Designing a minibinder against a type-4 uracil-DNA glycosylase

Target, the type-4 uracil-DNA glycosylase of a Candidatus Woesearchaeota archaeon: MDREAELKKIHRLIKKCTKCRLSKARSNAVPGEGPIGARYMFIGQGPGKKEDLTGQPFVGKAGKFLDELLKKNRIDRKKVFITSTVKCLAPENRLPKKDEITACLPYTLRQIKLVEPKFIILLGRVAMKAFTPFKDLDKYHGKTIKVAKKAYFLTYHPASGMRFPAVKKKMKKDFKKIKEL

Starting binder: NAEEFLREFLKKIEKLENRTESIKFVLKLLKKFKKKKEDKDDDDGGDIEHIIQFLERLLMQVLILADDDN

Modelled complex:
């Protein structure tokens, strides 16, 4: 089976998806981007306004901060896979609801299966709760857990690191650990 | 608490080589806690709901990530 063709098919389905209410207000669904076989897959919360307008992941301010963290740790963004827990912008940047996450989760799981990343980096509480039993990110950031044979590394969302200096400090420490994985 | 319970359950699941056995264990536990939710008055701080929600997502993970046909 051609994994590249299957991934493109999943991304086409995401772009046309109407399985949850977020499809009604989005401009563009944002499937994600990156190569098959990427060592790291980063999973954020969902698209922001710039991502919604362009259809591209992590292109706003939070995306630029993620780029800085990656570059500082010599991780080439072109060699990682980047996506989010939900693929559509939530109105007024509210948190995605449980049913929206549940409806969208199969897409991300199929991306994980096709990409076969060695480590999956969960960025923020929404992503953490979608894939792990953890509730308290402050307690578990910087740690790895195995779920269904996949390794998940937990850290904060870049948007939180931009807003809160204490979170930014913790994220810098966490990203050094990612390089050592 | 619910996190520790689920962490111990995950350790058991990760040791299983057989996809079908993993599905059976997750389904059995999910049915148990759904029944427990129906039969009880109040959920202790949302622990039962937290367990159910994670088990539903874990089931999807086992089904999709282990599926290599078609």
């Amino acid at each position: 089976m051609d994994r590249e063709a299957e991934l493109k098919k999943i991304h086409r389905l995401i772009k046309k998806c109407t399985k949850c209410r977020l499809s009604k207000a989005r401009s563009n669904a944002v499937p994600g981007e990156g190569p098959i076989g990427a060592r790291y897959m980063f999973i954020g919360q969902g698209p922001g306004k710039k991502e919604d307008l362009t259809g591209q992941p992590f292109v706003g301010k939070a995306g630029k901060f993620l780029d800085e963290l990656l570059k500082k740790n010599r991780i080439d963004r072109k060699k990682v896979f980047i996506t989010s827990t939900v693929k559509c912008l939530a109105p007024e940047n509210r948190l995605p609801k449980k049913d929206e996450i549940t409806a969208c989760l199969p897409y991300t799981l199929r991306q994980i299966k096709l990409v076969e990343p060695k480590f999956i980096i969960l960025l923020g509480r929404v992503a953490m709760k979608a894939f792990t039993p953890f509730k308290d990110l402050d307690k578990y950031h910087g740690k790895t857990i195995k779920v269904a044979k996949k390794a998940y590394f937990l850290t904060y969302h870049p948007a939180s690191g931009m807003r809160f200096p204490a979170v930014k400090k913790k994220m810098k420490k966490d990203f050094k650990k990612i390089k050592e994985l | 608490n619910a996190e520790e319970f689920l962490r111990e359950f995950l350790k058991k699941i990760e040791k299983l080589e057989n996809r079908t056995e993993s599905i059976k264990f997750v389904l059995k536990l999910l049915k148990k806690f759904k029944k427990k939710k129906e039969d009880k008055d109040d959920d202790d701080g949302g622990d039962i709901e937290h367990i159910i929600q994670f088990l539903e997502r874990l089931l999807m993970q086992v089904l999709i990530l282990a599926d290599d046909d078609n």

The binder has 70 residues, so every higher residue number here belongs to the target. Binder helix 1 lies against the target loop around P133 and F134 and the stretch from K146 to K149. Helix 3 covers the target's hydrophobic L105, P106 and L109, bordered by basic K98, R110 and K113.

All structures and effects described here are computed predictions, not measurements. Each round modifies the best design so far, and its substitutions carry forward only if the prediction improves.

1. Problem: What do L10->D, V62->Y, L65->R and A66->G do to the starting design? Solution: Predicted affinity decreases sharply. Aspartate 10 gives up leucine's packing against target P133 and V147. Arginine 65 leaves L109 and I112 and sits near the like-charged K150. Charge probably suits neither hydrophobic site, though the four effects cannot be separated.

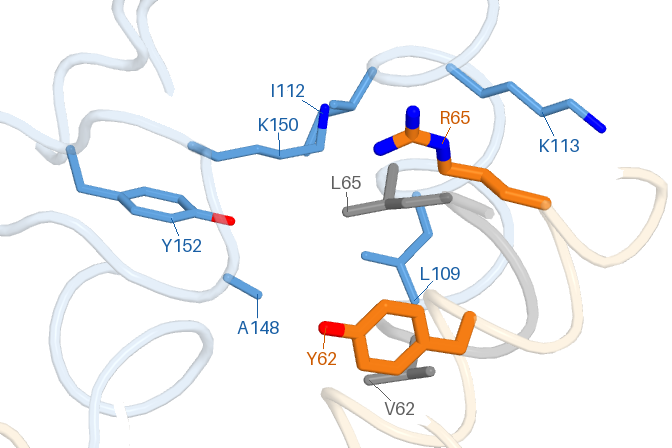
L65->R and V62->Y near target L109, K113, A148 and K150, with old side chains gray, new ones orange and target residues blue. These views use one predicted model apiece and draw its polar contacts as dashes; the description keeps to bonds found in a majority of the models.

2. Problem: How does the binder fare with R57->W and N70->W? Solution: It is predicted to bind much worse and cannot be placed reliably on the target. R57 normally rests on target L105 and A130 and hydrogen-bonds to the backbone of K129 and A130, while N70 has no lasting contact. The bulky ring at 57 is therefore the likelier cause.

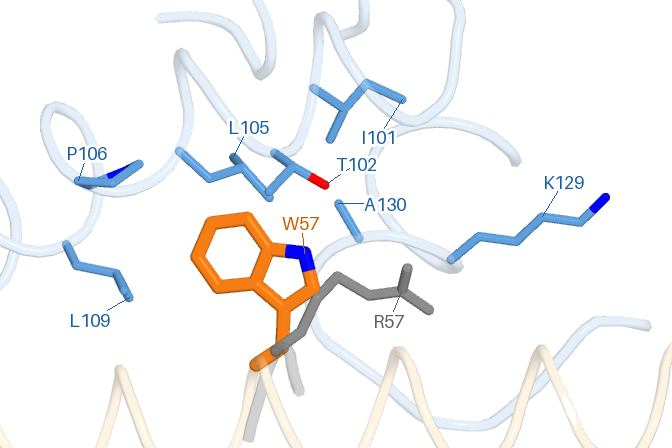
R57->W beside target L105, K129 and A130.

3. Problem: What follows from Q53->K and I64->L in helix 3? Solution: Predicted affinity decreases. Position 53 loses touch with target K98, plausibly because the two lysines repel. Leucine 64 keeps P106 and L109 but loses isoleucine's contact with R110 and the backbone hydrogen bond to K113.

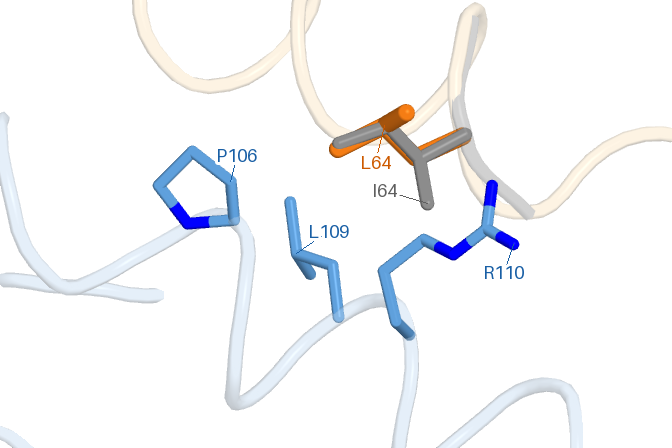
I64->L with target P106, L109 and R110.

4. Problem: What happens with E14->N in helix 1 and Q61->M in helix 3? Solution: Predicted affinity increases, and both substitutions carry forward. Asparagine 14 packs less widely than glutamate but hydrogen-bonds to the target backbone at K146 as well as A148 and K149; its amide can both donate and accept. Methionine 61 trades hydrogen bonds to F131 and Y152 for packing against F131, still touching L109. Binder D67 also gains a salt bridge to K113. Either substitution could supply the gain.

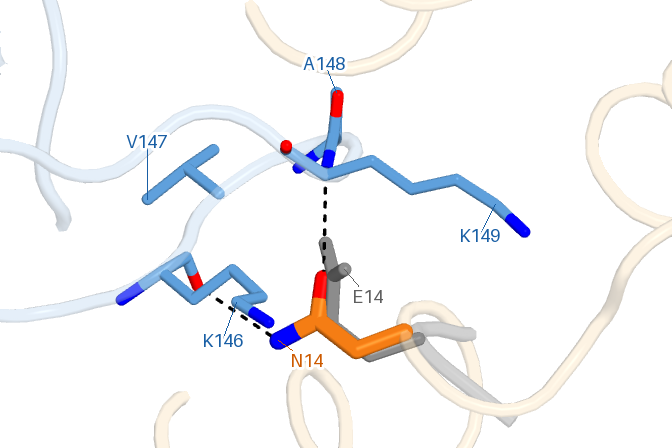
E14->N alongside target K146 through K149.

5. Problem: How do L6->Q, F54->Y, R57->K and I64->K affect the best design so far? Solution: The variant is predicted to bind far worse. Positions 6 and 54 keep their target partners, but lysine 57 lacks the hydrogen bond to A130, and lysine 64 retains only L109, losing P106 and R110. A positive charge at 64, on a hydrophobic patch with a basic rim, is one plausible cause.

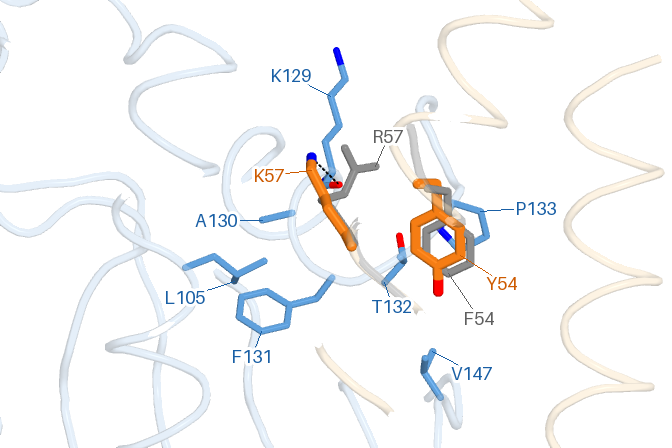
R57->K and F54->Y near target L105, K129, A130 and P133.

6. Problem: What comes of E17->K, Q53->D, R57->K and M60->T? Solution: Predicted affinity is about unchanged, so none is kept. Aspartate 53 forms a salt bridge with target K98, while threonine 60 loses L105 and P106 and lysine 57 again drops the A130 hydrogen bond. Loop position 17 loses only a glancing contact with K149. Gains and losses may cancel.

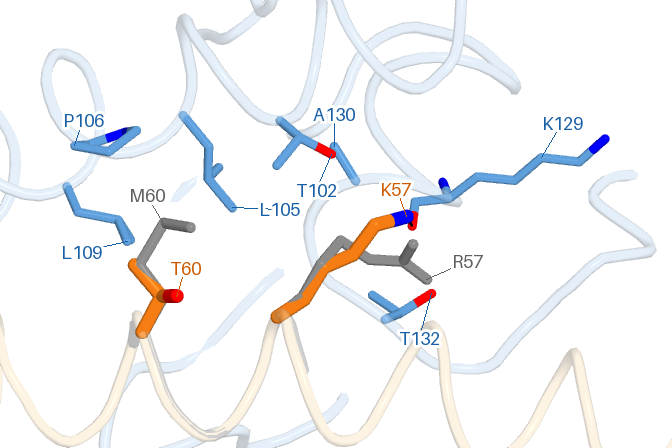
R57->K and M60->T with target L105, P106, L109 and A130.

7. Problem: Where do N14->R, E49->P, Q53->L and M61->I lead? Solution: There is a large decrease in predicted affinity. Arginine 14 still touches target K146 but makes none of asparagine's bonds to the backbone. Leucine 53 stays on K98, and isoleucine 61 adds V147 to its partners. The lost hydrogen bonds are suspects, as is proline 49, which has no stable target contact but could disturb helix 3.

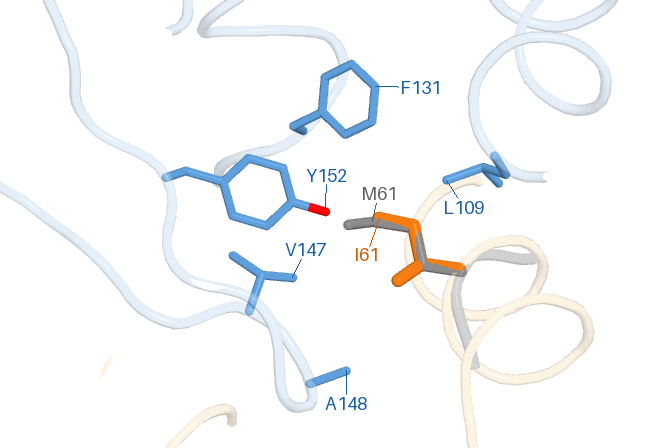
M61->I among target L109, F131 and V147.

8. Problem: What do E17->K and M60->T do on their own? Solution: The design is predicted to bind worse. Position 17 only grazes target K149 either way, whereas the short threonine again loses L105 and P106. The salt bridge from binder D67 to K113 also disappears. Reduced hydrophobic cover is a likely cost, which the other substitutions in round 6 apparently offset.

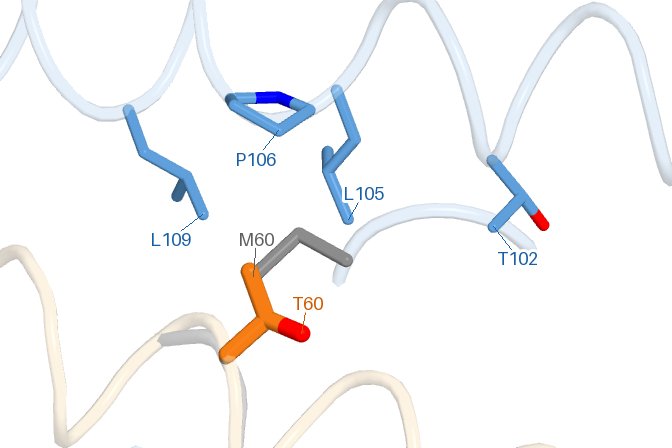
M60->T facing target L105, P106 and L109.

9. Problem: What is the effect of K11->S and A66->Y? Solution: Predicted affinity stays roughly level, and neither is retained. Position 11 has no steady partner before or after. The loop tyrosine at 66 settles against target A148 and K149, so an added contact need not bring a net gain.

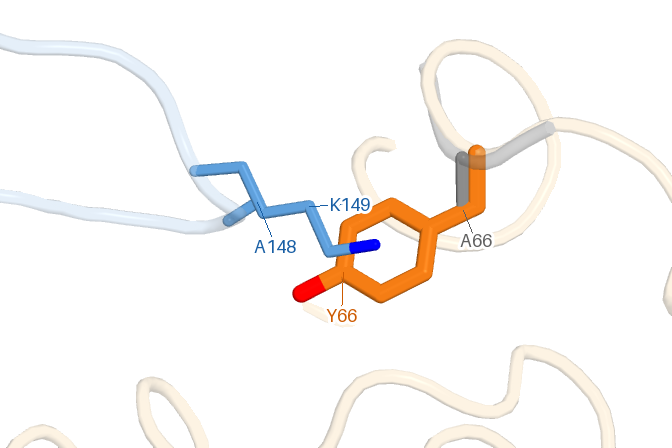
A66->Y next to target A148 and K149.

10. Problem: How does the design respond to E17->Q, F54->Y, I64->E and L65->G? Solution: Predicted affinity decreases steeply. Tyrosine 54 adds a hydrogen bond to the target's F131 backbone, and glutamate 64 pairs with R110 while losing P106. Glycine 65, however, abandons L109, I112 and K113. The new polar bonds probably cannot repay the lost packing, and glycine may also loosen the helix.

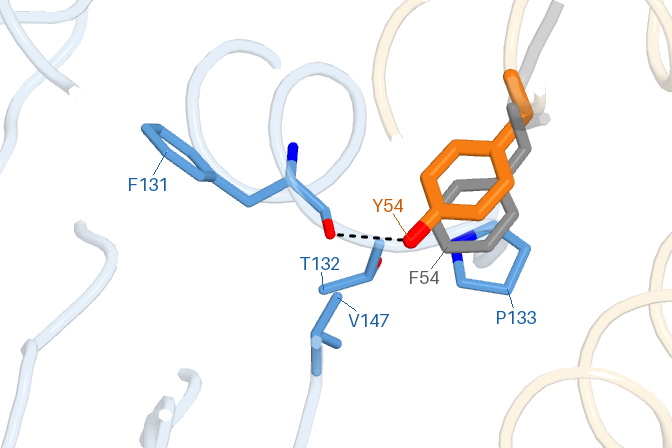
F54->Y beside target F131, T132 and P133.

11. Problem: What about Q53->D and R57->K alone? Solution: The pair is predicted to bind about equally well and is not adopted. Aspartate again forms a salt bridge with target K98. Lysine preserves the packing on L105 and A130 and the bond to the K129 backbone, though not the bond to A130. Any compensation the pair offers in round 6 does not appear as a gain here.

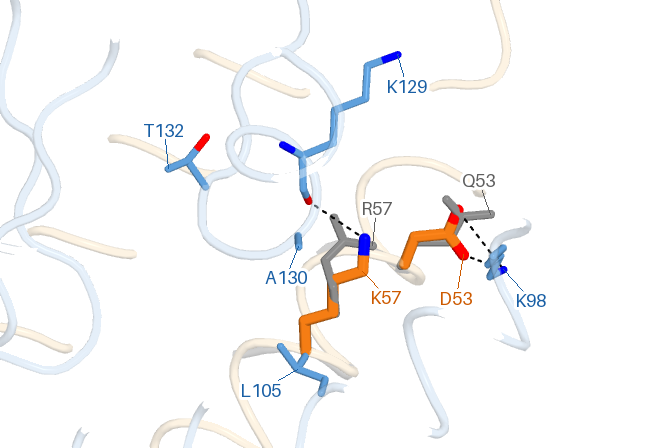
R57->K and Q53->D with target K98, L105, K129 and A130.

12. Problem: What results from L10->V, I13->V, R57->K and A66->Y? Solution: This design is predicted to bind better and becomes the best design so far. Valine 10 keeps target V147 but releases P133 and I145, valine 13 brushes K149, lysine 57 behaves as before, and tyrosine 66 covers A148 and K149. The last two substitutions also occur in neutral rounds, so the valines or the combination may matter. The contacts do not clearly explain the gain.

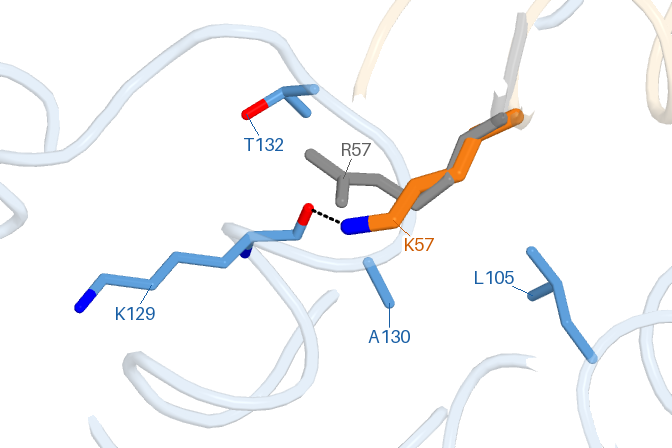
R57->K near target L105, K129, A130 and T132.

13. Problem: How do V10->Y, V13->D, F54->Y and V62->M change the prediction? Solution: Predicted affinity decreases greatly. Tyrosine 10 meets target I145 and K146 instead of V147, binder N14 loses its bonds to A148 and K149, and binder M61 leaves F131. Contacts at 54 and 62 hold steady. The larger ring at 10 or the charge at 13 may displace helix 1.

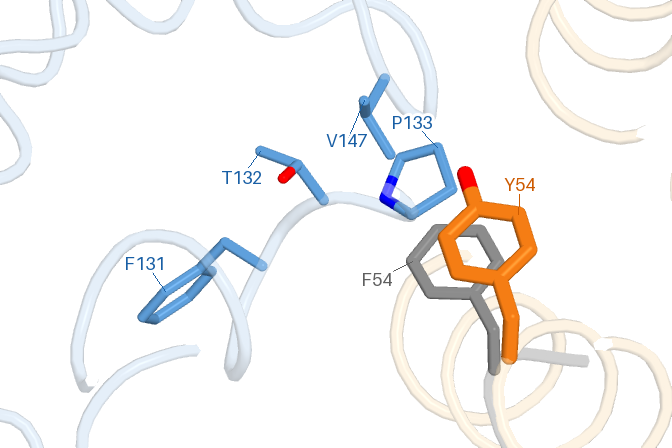
F54->Y with target F131, T132, P133 and V147.

14. Problem: What happens with two new lysines, E3->K and L65->K? Solution: The binder is predicted to bind much worse, with no trustworthy arrangement of the complex. Beforehand, E3 touches target F134 and hydrogen-bonds to Y140, while L65 lies against L109, I112 and K113. Repulsion from this lysine-rich surface is a reasonable inference, but there are no reliable new contacts to confirm it.

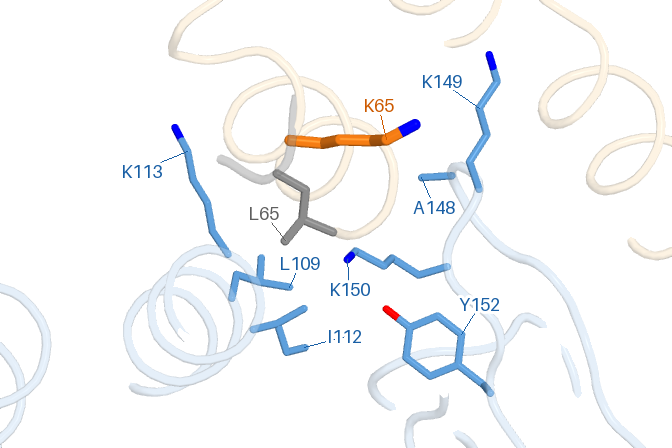
L65->K amid target L109, I112, K113 and K150.

15. Problem: What do L6->Y, R7->F, N14->Q and I64->W bring? Solution: Predicted affinity decreases. Tyrosine 6 extends its contacts beyond target P133 to F134, I145 and K146, and tryptophan 64 keeps isoleucine's partners. Yet phenylalanine 7 loses F134 and Y140, and glutamine 14 exchanges asparagine's hydrogen bonds for bonding to the V147 backbone. The longer amide may fit this stretch less well.

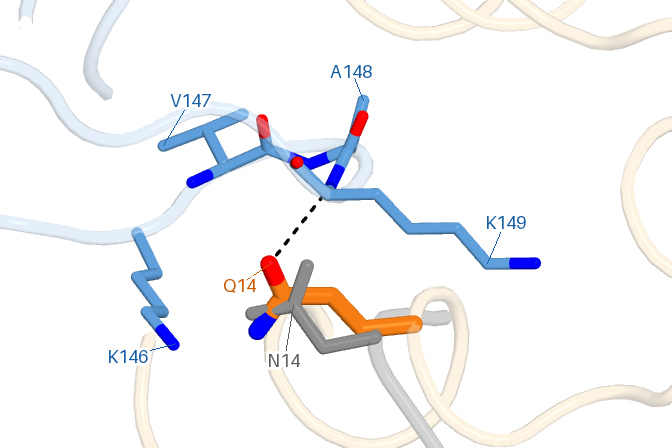
N14->Q alongside target K146 through K149.

16. Problem: How does a design with R7->L and L16->M compare? Solution: Predicted affinity is essentially the same, so neither carries forward. Leucine 7 stays against target F134 without arginine's hydrogen bond to Y140, suggesting that bond is dispensable here. Position 16 bonds to K149 through its own backbone, which methionine leaves intact.

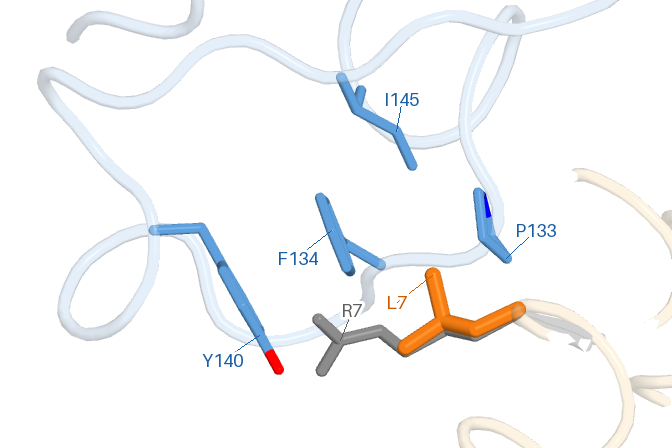
R7->L near target P133, F134, Y140 and I145.

17. Problem: What follows from E17->M, Q53->F, F54->P and I64->E? Solution: The result is predicted to bind far worse. Proline 54 loses target T132 and P133 and probably distorts helix 3. Phenylalanine 53 cannot keep the hydrogen bond to K98, and glutamate 64 again leaves P106 while pairing with R110. Several losses may contribute.

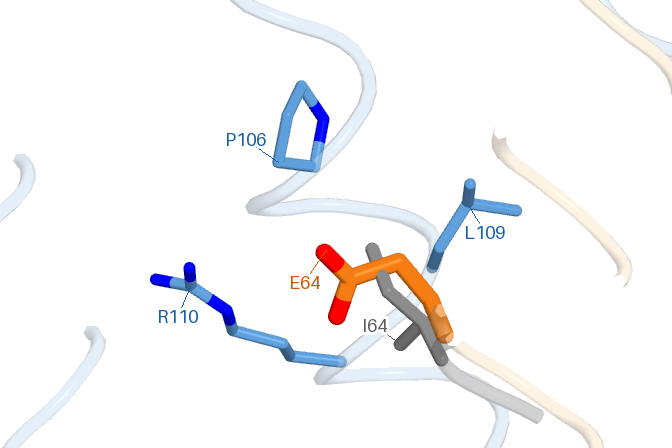
I64->E facing target P106, L109 and R110.

The best design overall comes from round 12 and carries L10->V, I13->V, E14->N, R57->K, Q61->M and A66->Y: NAEEFLREFVKKVNKLENRTESIKFVLKLLKKFKKKKEDKDDDDGGDIEHIIQFLEKLLMMVLILYDDDN

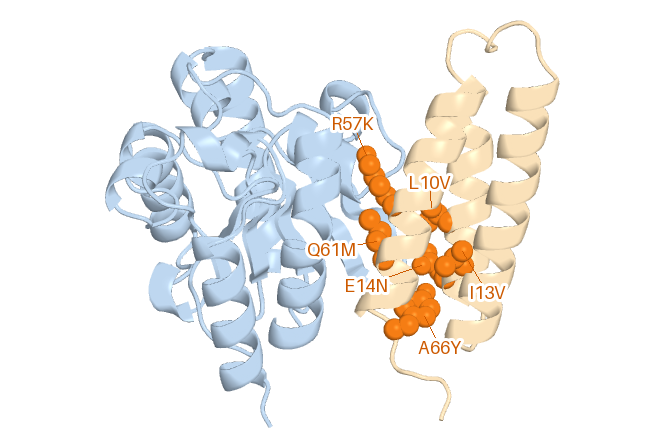
The final complex, with the target pale blue, the binder pale orange and side chains that differ from the start as orange spheres.

Against this target, the predictions favor a hydrophobic face on binder helix 3. M60, M61, I64 and L65 cover the target surface around L105, P106, L109 and I112, while F54 rests on T132 and P133. Position 57 accepts arginine or lysine, whose long chains can pack on L105 and still bond to the K129 backbone. Position 53 accommodates glutamine or aspartate beside K98.

In binder helix 1, the predictions favor a modest aliphatic side chain at 10 against target V147 and asparagine at 14 to bond with the backbone of K146, A148 and K149. E3, L6 and arginine or leucine at 7 cover P133 and F134. Beyond helix 3, tyrosine fits at 66, and D67 pairs with K113.

The predictions disfavor charge at binder positions 10, 64 or 65, shortened side chains at 60 or 65, longer ones at 14, tryptophan at 57 and proline within helix 3. Every variant replacing F54 also fares poorly. Because all of these substitutions come in groups, they indicate trends rather than isolated effects.